The target is a Ni,Fe-hydrogenase maturation factor from Bacillota.

Target sequence: MSKKEKKIIILGVGNLLLRDEGVGIHAIKELEKKCFPAQVKIIDGGTGGIDLLFWLEEADYAIIIDCVRTKAAPGTIFRFPVMELDLDTGEQIASLHEVNLNQLLLLAKKLGKLPPTVIYGIQPEEISWGLELSPAVKLSLPRLVYLVSQEIEKQQN

Starting minibinder: MKKKYIKVEIISDDEEAAKKFAKKLAKSPGVYLIFPFSDTNPDSPFKEYRFIFLIKIKAFILLLQ

Predicted starting complex, target first:
């Protein structure tokens, strides 16, 4: 029995030097401890370099993990699709705090190389110099990892 | 005419904080609460309270600022 499996990329982004802004990287480190099929690739995207375009081109589905600033309580998790403003003033991929990643995703979209993509965002508590997640975000990290794992499993079917 | 709304899921383990945020968010123009609450998912190892919104893209951008 042979059939093509969906190629899923999990992209953790953020800045490890700014506490909760590194949550995406912390999340993929936890995900790497799990066993996924070979078609699932877990990538450290850092703050979003051009190299990510090559990964996006190969993927059938992408999941981006990042911090997302709102007015929700710290540790709140959001799930939403990557989207693009279609306005006179230009195009922008809203949702990500990293300007370079937003520009890369927009470029990939314009080139027709952006697969269906969802963002799992978590509300930060502390964005200051430091390597450690805040207590609220640290406590929510296992929930975030679980939810992304469930998303991967759902997209494989 | 392009689709102007996205579905945003808010997933929390703190019911009261999530309800307060969801109620405030639902009062915003262009924000529509579709599912006001979901109970604990019995298959999850975590308490899960889920709110699902349909949000105009412009309103969502303002939320992220």
């Amino acid at each position: 029995m042979s059939k093509k499996e969906k190629k899923i990329i999990i992209l953790g982004v953020g800045n490890l030097l700014l506490r909760d802004e590194g949550v995406g990287i912390h999340a993929i480190k936890e995900l790497e401890k799990k066993c996924f099929p070979a078609q699932v690739k877990i990538i450290d995207g850092g703050t979003g370099g051009i190299d990510l375009l090559f990964w996006l081109e190969e993927a059938d589905y992408a999941i981006i993990i990042d911090c997302v600033r709102t007015k929700a309580a710290p540790g709140t998790i959001f799930r939403f699709p990557v989207m693009e403003l279609d306005l006179d003033t230009g195009e922008q991929i809203a949702s990500l705090h990293e300007v370079n990643l937003n520009q890369l995703l927009l470029l990939a979209k314009k080139l027709g190389k952006l697969p269906p993509t969802v963002i799992y965002g978590i509300q930060p508590e502390e964005i200051s110099w430091g390597l450690e997640l805040s207590p609220a975000v640290k406590l929510s990290l296992p929930r975030l990892v679980y939810l992304v794992s469930q998303e991967i499993e759902k997209q494989q079917n | 005419m392009k689709k102007k709304y996205i579905k945003v899921e808010i997933i929390s383990d703190d019911e009261e904080a999530a309800k307060k945020f969801a109620k405030k968010l639902a009062k915003s123009p262009g924000v529509y609460l579709i599912f006001p609450f979901s109970d604990t998912n019995p298959d999850s190892p975590f308490k899960e309270y889920r709110f699902i919104f349909l949000i105009k893209i412009k309103a969502f951008i303002l939320l992220l600022q």

All structures and binding effects described here are computed predictions, not measurements.

The Ser12→Tyr variant's engagement with the target likely fades sharply. Ser12, on the binder's first strand, only grazes target Arg143, whereas tyrosine rests against target Thr76. The new contact brings no benefit, perhaps because the ring crowds the neighbouring backbone pairing between binder Ile11 and target Ile77. The starting design remains the running best.

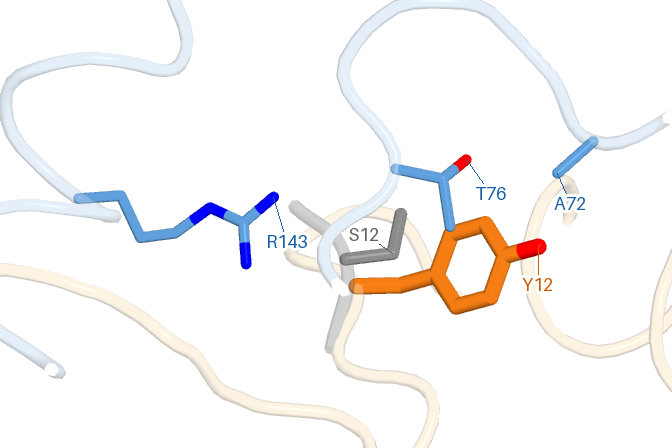
Ser12→Tyr near target Ala72, Thr76 and Arg143, with the old side chain in gray, the new one in orange and target residues in blue. Each close-up shows one of several predicted models, with close polar atoms joined by dashes; the description keeps to bonds found in a majority of the models.

Predicted consequence of Phe60→Val: greatly weakened binding. From the binder's second helix, Phe60 lies against target Phe80 and Met83, while valine reaches only Met83. Both side chains are hydrophobic, so this site probably also needs the reach of the ring.

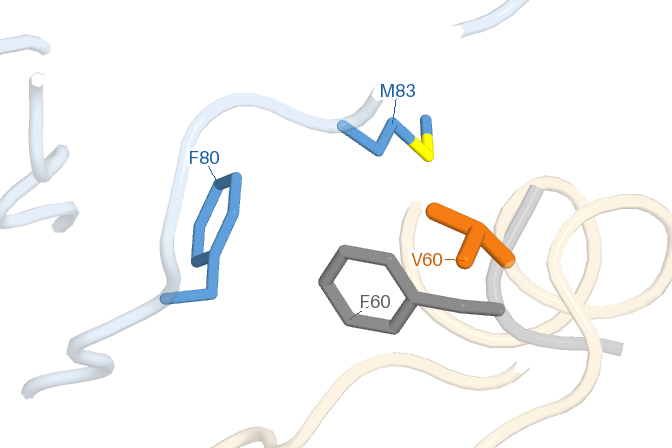
Phe60→Val beside target Phe80 and Met83.

Lys7→Glu + Phe21→Gln + Ile57→Phe is expected to weaken the complex severely. In the running best, Lys7 skims target residues 79–81, Phe21 of the first helix nestles against target Lys71, Ala72 and Phe78, and Ile57 meets target Met83 and Leu85. The variant cannot be placed reliably on the target. Putting a polar amide at a largely nonpolar site is a plausible cause, but the three swaps cannot be separated.

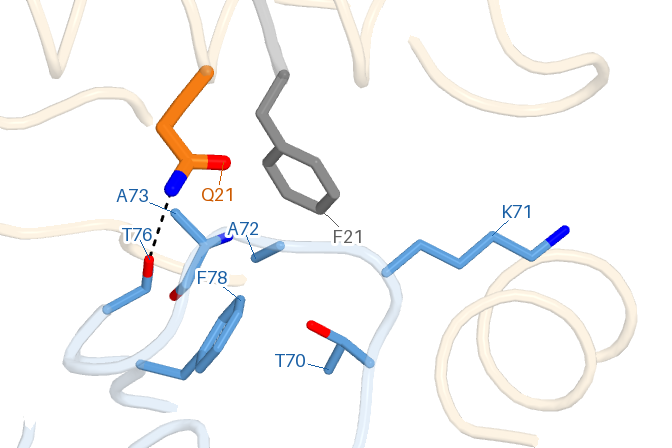
Phe21→Gln with target residues including Lys71, Ala72 and Phe78.

For Ile10→Val + Lys47→Tyr + Leu63→Glu, predicted affinity is much worse. Val10 still touches target Phe78. In a binder loop, Tyr47 gains a backbone hydrogen bond with target Arg143, while Ile11 loses its own. On the second helix, Glu63 gives up leucine's contact with target Thr70 and merely brushes Lys71. Reduced hydrophobic coverage may contribute, though no swap is tested alone.

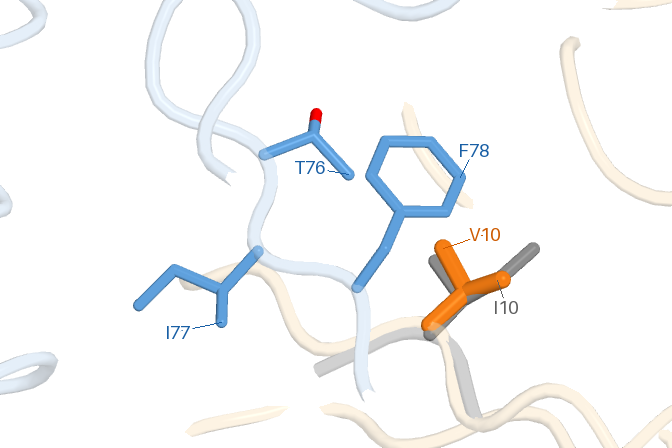
Ile10→Val beside target Thr76, Ile77 and Phe78.

Phe46→Glu lowers the binder's predicted affinity. The loop residue Phe46 covers Pro142, Arg143 and Tyr146 on a target helix, and glutamate trades this for a salt bridge with Arg143. That arginine also gains bonds to binder Lys47 and Glu48 but loses those to Ile11 and Asp13. Elsewhere, the backbone of binder Leu64 bonds with target Ser95. The rearranged polar contacts apparently cannot repay the loss of aromatic packing.

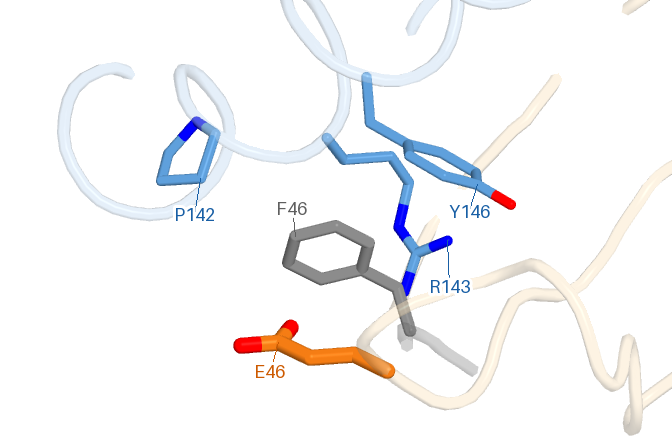
Phe46→Glu facing target Pro142, Arg143 and Tyr146.

The Asp43→Trp + Phe46→Gln + Phe60→Asp variant's engagement with the target likely drops steeply. No dependable bound arrangement emerges. Asp43 sits at the fringe of target Tyr146, but both phenylalanines are well embedded in the interface. Making them polar probably strips two separate hydrophobic patches, consistent with the earlier single swaps at these positions.

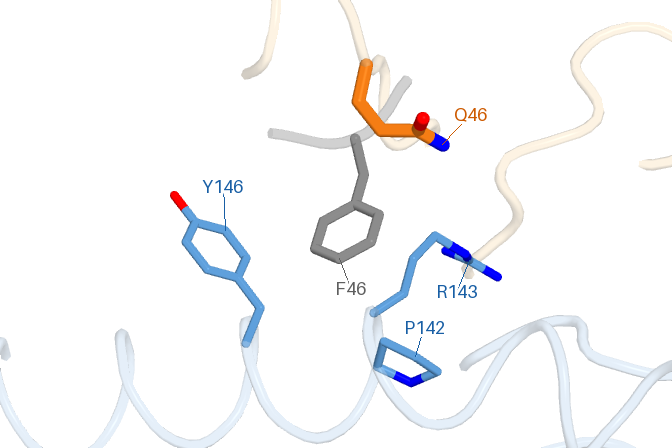
Phe46→Gln, laid onto the earlier design's pose, with target Pro142, Arg143 and Tyr146.

Expected consequence of Phe21→Leu: much weaker binding. Leucine keeps the contact with target Ala72 but not those with Lys71 and Phe78, and binder Leu63 slips off target Thr70. A broad, flat ring seems better able to span this site between a target loop and strand.

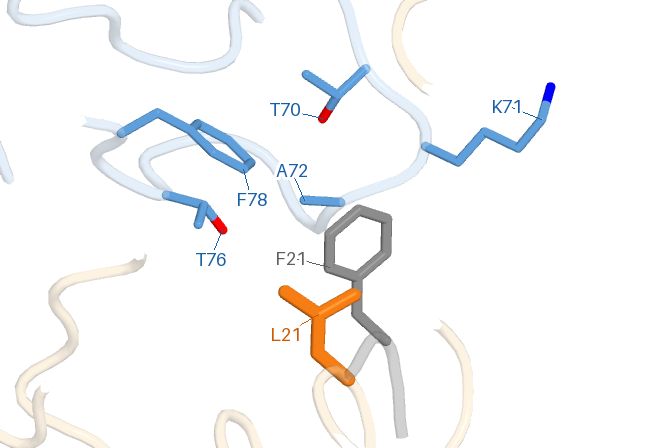
Phe21→Leu with target residues including Lys71, Ala72 and Phe78.

Ile61→Tyr is expected to strengthen the complex. Ile61, on the second helix, has no lasting contact with the target. Tyrosine rests on target Glu91 and hydrogen-bonds to the backbone of Asp86, although binder Ile57 loosens from target Leu85. A long ring with a polar tip plausibly suits this loop-lined edge, where backbone groups are available. This variant becomes the running best.

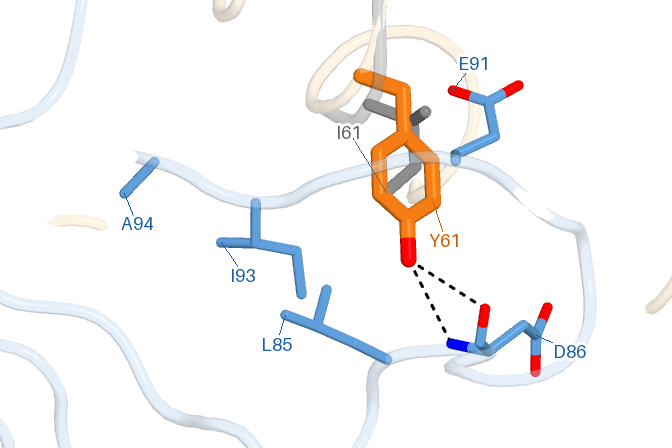
Ile61→Tyr with target residues including Asp86, Glu91 and Ile93.

With Val8→Ala + Arg50→Val + Leu64→Phe, modelled affinity worsens. Ala8 retains little of valine's contact with target Phe80, and Val50, on the third strand, loses arginine's faint touch on target Leu147. Phe64 exchanges target Ile93 for Thr70, Phe80 and Gln92. Binder Lys3 gains a salt bridge with target Glu84, and binder Leu63 shifts from target Thr70 to Phe78, but Tyr61 loses its hydrogen bond. That loss and the thinner packing at position 8 may outweigh the gains.

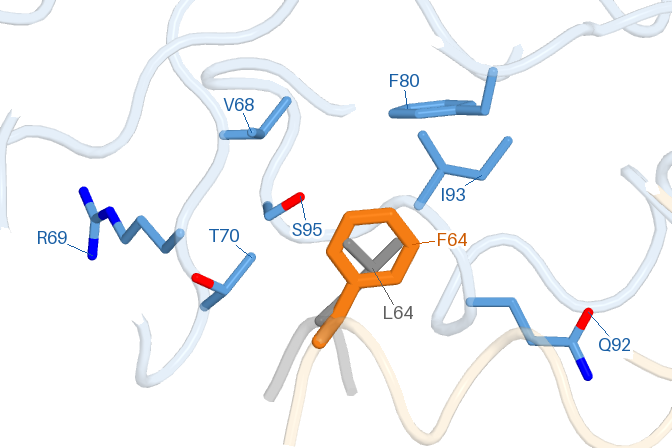
Leu64→Phe with target residues including Thr70, Phe80, Gln92 and Ile93.

Ile57→Val leaves predicted affinity essentially unchanged. Ile57 now only skirts target residues 84–86, and valine settles against Leu85. This peripheral position appears to accept either branched side chain, and the running best keeps isoleucine.

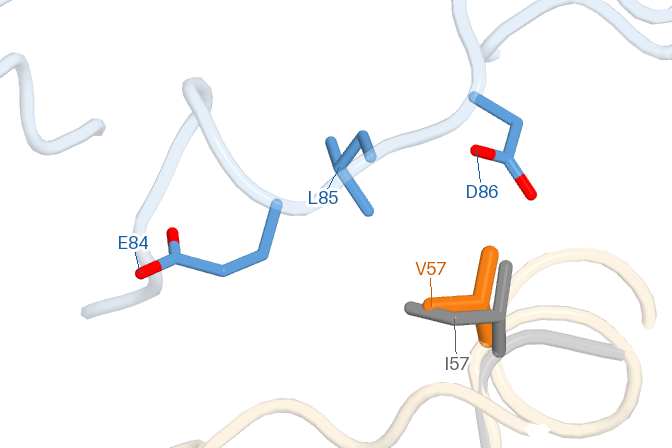
Ile57→Val beside target Glu84, Leu85 and Asp86.

The Met1→Ile + Ile11→Val + Phe21→Trp variant's engagement with the target likely fades markedly. Position 1 makes no stable contact in either form. Val11 preserves the backbone pairing with target Ile77 and still touches Leu147, but loses the packing against Ile77 and the backbone hydrogen bond with Arg143. Trp21 meets the same target residues as phenylalanine, while binder Leu63 leaves target Thr70. Either the shorter residue 11 or the bulkier residue 21 could be responsible.

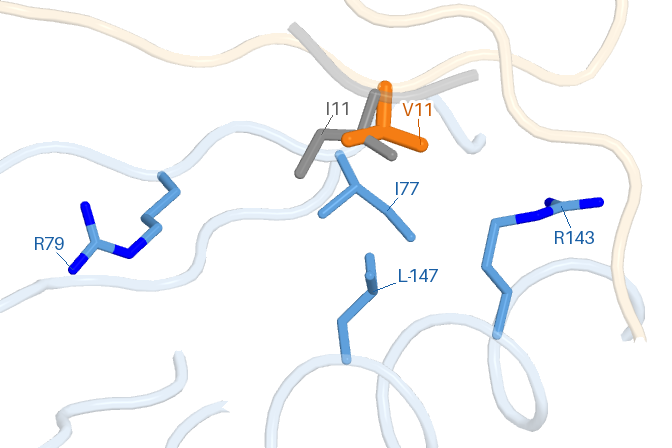
Ile11→Val among target Ile77, Arg79, Arg143 and Leu147.

Predicted consequence of Phe21→Tyr: preserved binding. Tyrosine keeps the contacts with target Lys71, Ala72 and Phe78, supporting the idea that the six-membered ring is what matters. Binder Leu63 again leaves target Thr70, so that contact seems dispensable and is unlikely to explain the earlier declines by itself. Phe21 stays in the running best.

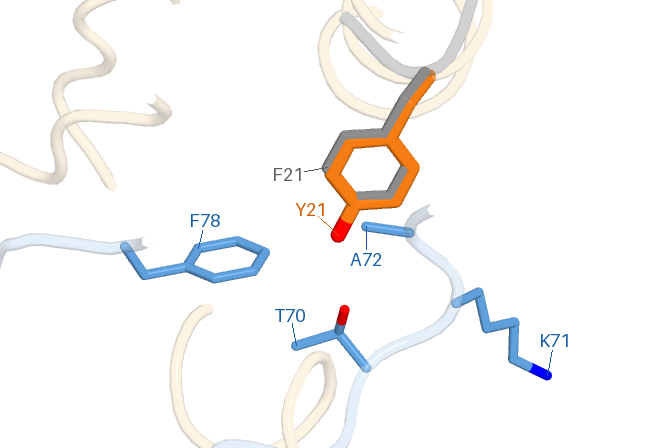
Phe21→Tyr beside target Thr70, Lys71, Ala72 and Phe78.

Ser12→Thr is expected to weaken the complex substantially. Threonine grazes target Arg143, as serine does, and also brushes Thr76. These marginal contacts do not explain so large a change. Together with the tyrosine variant, the result suggests that position 12 has little room for anything larger than serine.

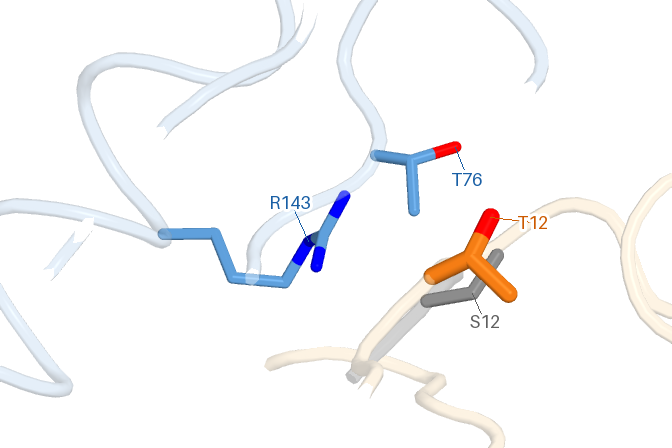
Ser12→Thr near target Thr76 and Arg143.

For Ile6→Val, computed affinity is maintained. Near the start of the first strand, valine keeps isoleucine's contacts with target Pro81 and Leu85 and drops the one with Glu84. The nonpolar contacts appear sufficient here. The swap is not carried forward.

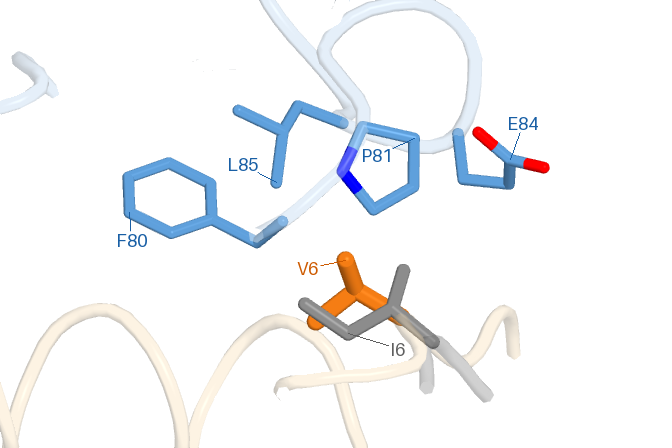
Ile6→Val with target Phe80, Pro81, Glu84 and Leu85.

Ala17→Ser + Phe46→Leu + Phe60→Gly sharply lowers expected affinity. The variant has no trustworthy position on the target. Ala17, on the first helix, only just reaches target Ala73, whereas Phe46 covers the target's Pro142–Tyr146 patch and Phe60 now lies against target Phe80 and Leu85. Removing both rings is the likeliest cause, and glycine may also destabilize the second helix.

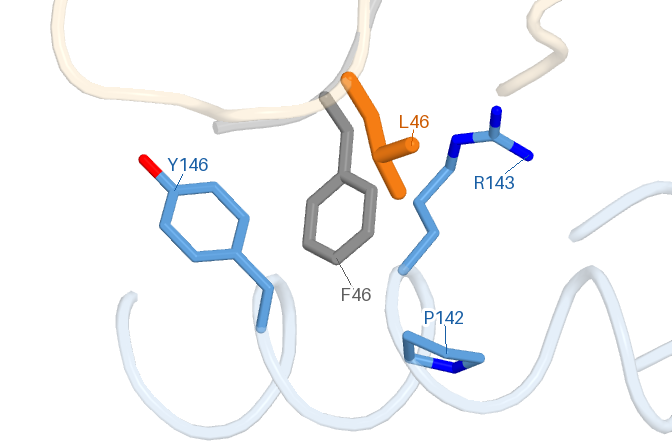
Phe46→Leu facing target Pro142, Arg143 and Tyr146.

The Ile34→Leu + Pro36→Lys + Asp43→Lys variant's engagement with the target likely intensifies. Positions 34 and 36, on the second strand, make no persistent target contact before or after, and Lys43 grazes target Tyr146 as aspartate does. The visible gain lies elsewhere: binder Glu48 now leans against target Arg143 and forms a salt bridge with it. The effect may be indirect, through a steadier strand or repositioned loop, and no single swap can be credited. All three enter the running best, joining Tyr61.

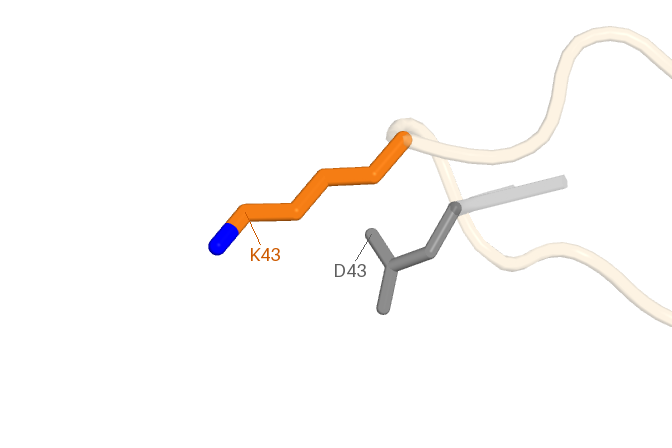
Asp43→Lys, with no target residue close enough to be drawn.

Modelled consequence of Phe21→Pro: severely weakened binding. Like leucine, proline retains only target Ala72, and it may also distort the first helix. Binder Ile6 shifts from target Glu84 to Phe80, Val8 leaves Phe80, and Glu48 loses its salt bridge. A new hydrogen bond between binder Ser44 and target Tyr146 evidently does not compensate.

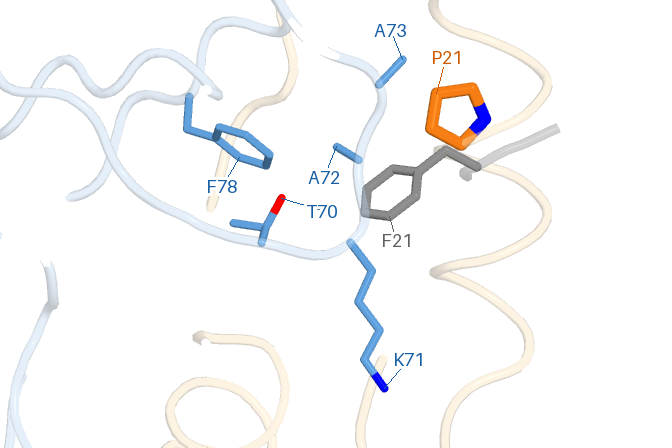
Phe21→Pro with target residues including Lys71, Ala72 and Phe78.

Phe21→Tyr, applied to the updated running best, is expected to leave the complex about as stable. The ring again spans target Lys71, Ala72 and Phe78, and binder Leu63 again parts from target Thr70. The hydroxyl seems tolerated without being useful, and phenylalanine is retained.

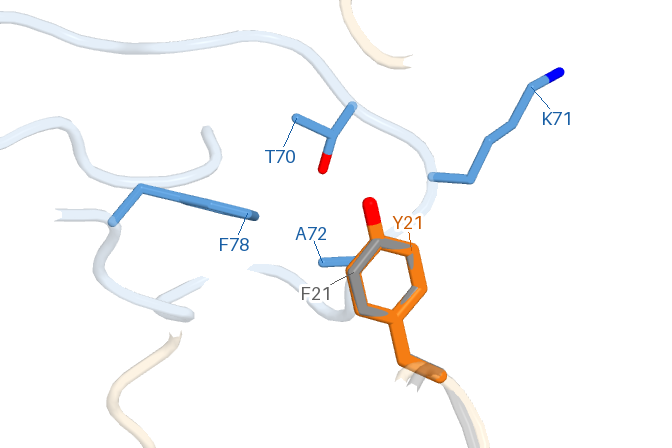
Phe21→Tyr with target Thr70, Lys71, Ala72 and Phe78.

With Glu9→Asp + Phe21→Tyr + Phe46→Met, predicted affinity declines. Asp9 keeps the backbone pairing with target Arg79 but loses glutamate's salt bridge and side-chain packing, presumably because it is shorter. Met46 touches target Pro142 and Arg143 but misses Tyr146, and the backbone hydrogen bond with Arg143 passes from binder Ile11 to Lys47. Tyr21 keeps its usual contacts and is neutral alone, which points to position 9, position 46 or both.

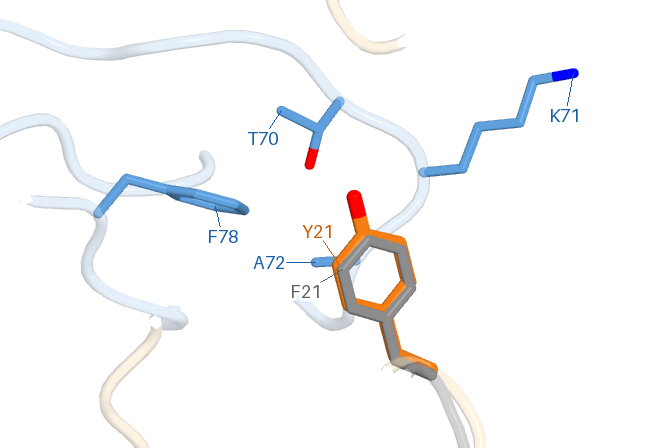
Phe21→Tyr alongside target Thr70, Lys71, Ala72 and Phe78.

The best design overall carries Ile34→Leu + Pro36→Lys + Asp43→Lys + Ile61→Tyr. It is predicted to bind better than the starting design, with a confidently modelled interface.

Final minibinder: MKKKYIKVEIISDDEEAAKKFAKKLAKSPGVYLLFKFSDTNPKSPFKEYRFIFLIKIKAFYLLLQ

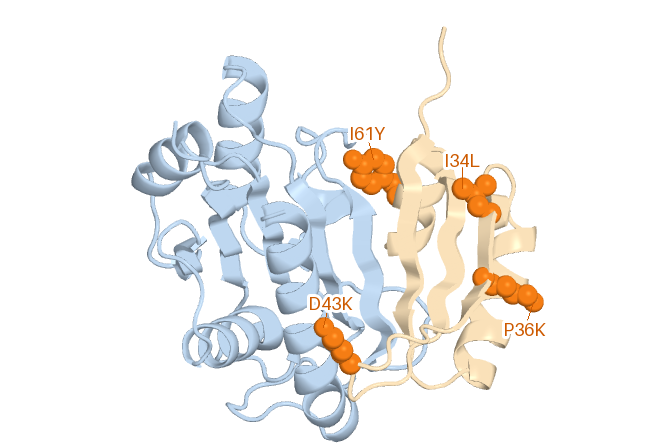
The final complex, with the target in pale blue, the binder in pale orange and side chains that differ from the start as orange spheres.

The predictions favor a binder whose first strand pairs with the target's, through backbone hydrogen bonds from Glu9 to target Arg79 and from Ile11 to target Ile77. Hydrophobic Val8, Ile10 and Ile11 cover target Phe80, Phe78, Ile77 and Leu147, and Glu9 is long enough to form a salt bridge with Arg79. Shortening these four is disfavored, though only tested in combinations. Position 12 does best as a small serine.

Around the strand, the predictions favor aromatic rings: phenylalanine or tyrosine at 21 against target Lys71, Ala72 and Phe78, phenylalanine at 46 against target Pro142, Arg143 and Tyr146, and phenylalanine at 60 against target Phe80 and Leu85. Tyrosine at 61 adds a hydrogen bond to the backbone of target Asp86 and, in the final design, touches target Ile93. Acidic residues at 13 and 48 suit target Arg143 when they accompany the ring at 46, while positions 6 and 57 accept isoleucine or valine. The changes to avoid are added bulk at 12 and smaller aliphatic or strongly polar replacements for the rings at 21, 46 and 60.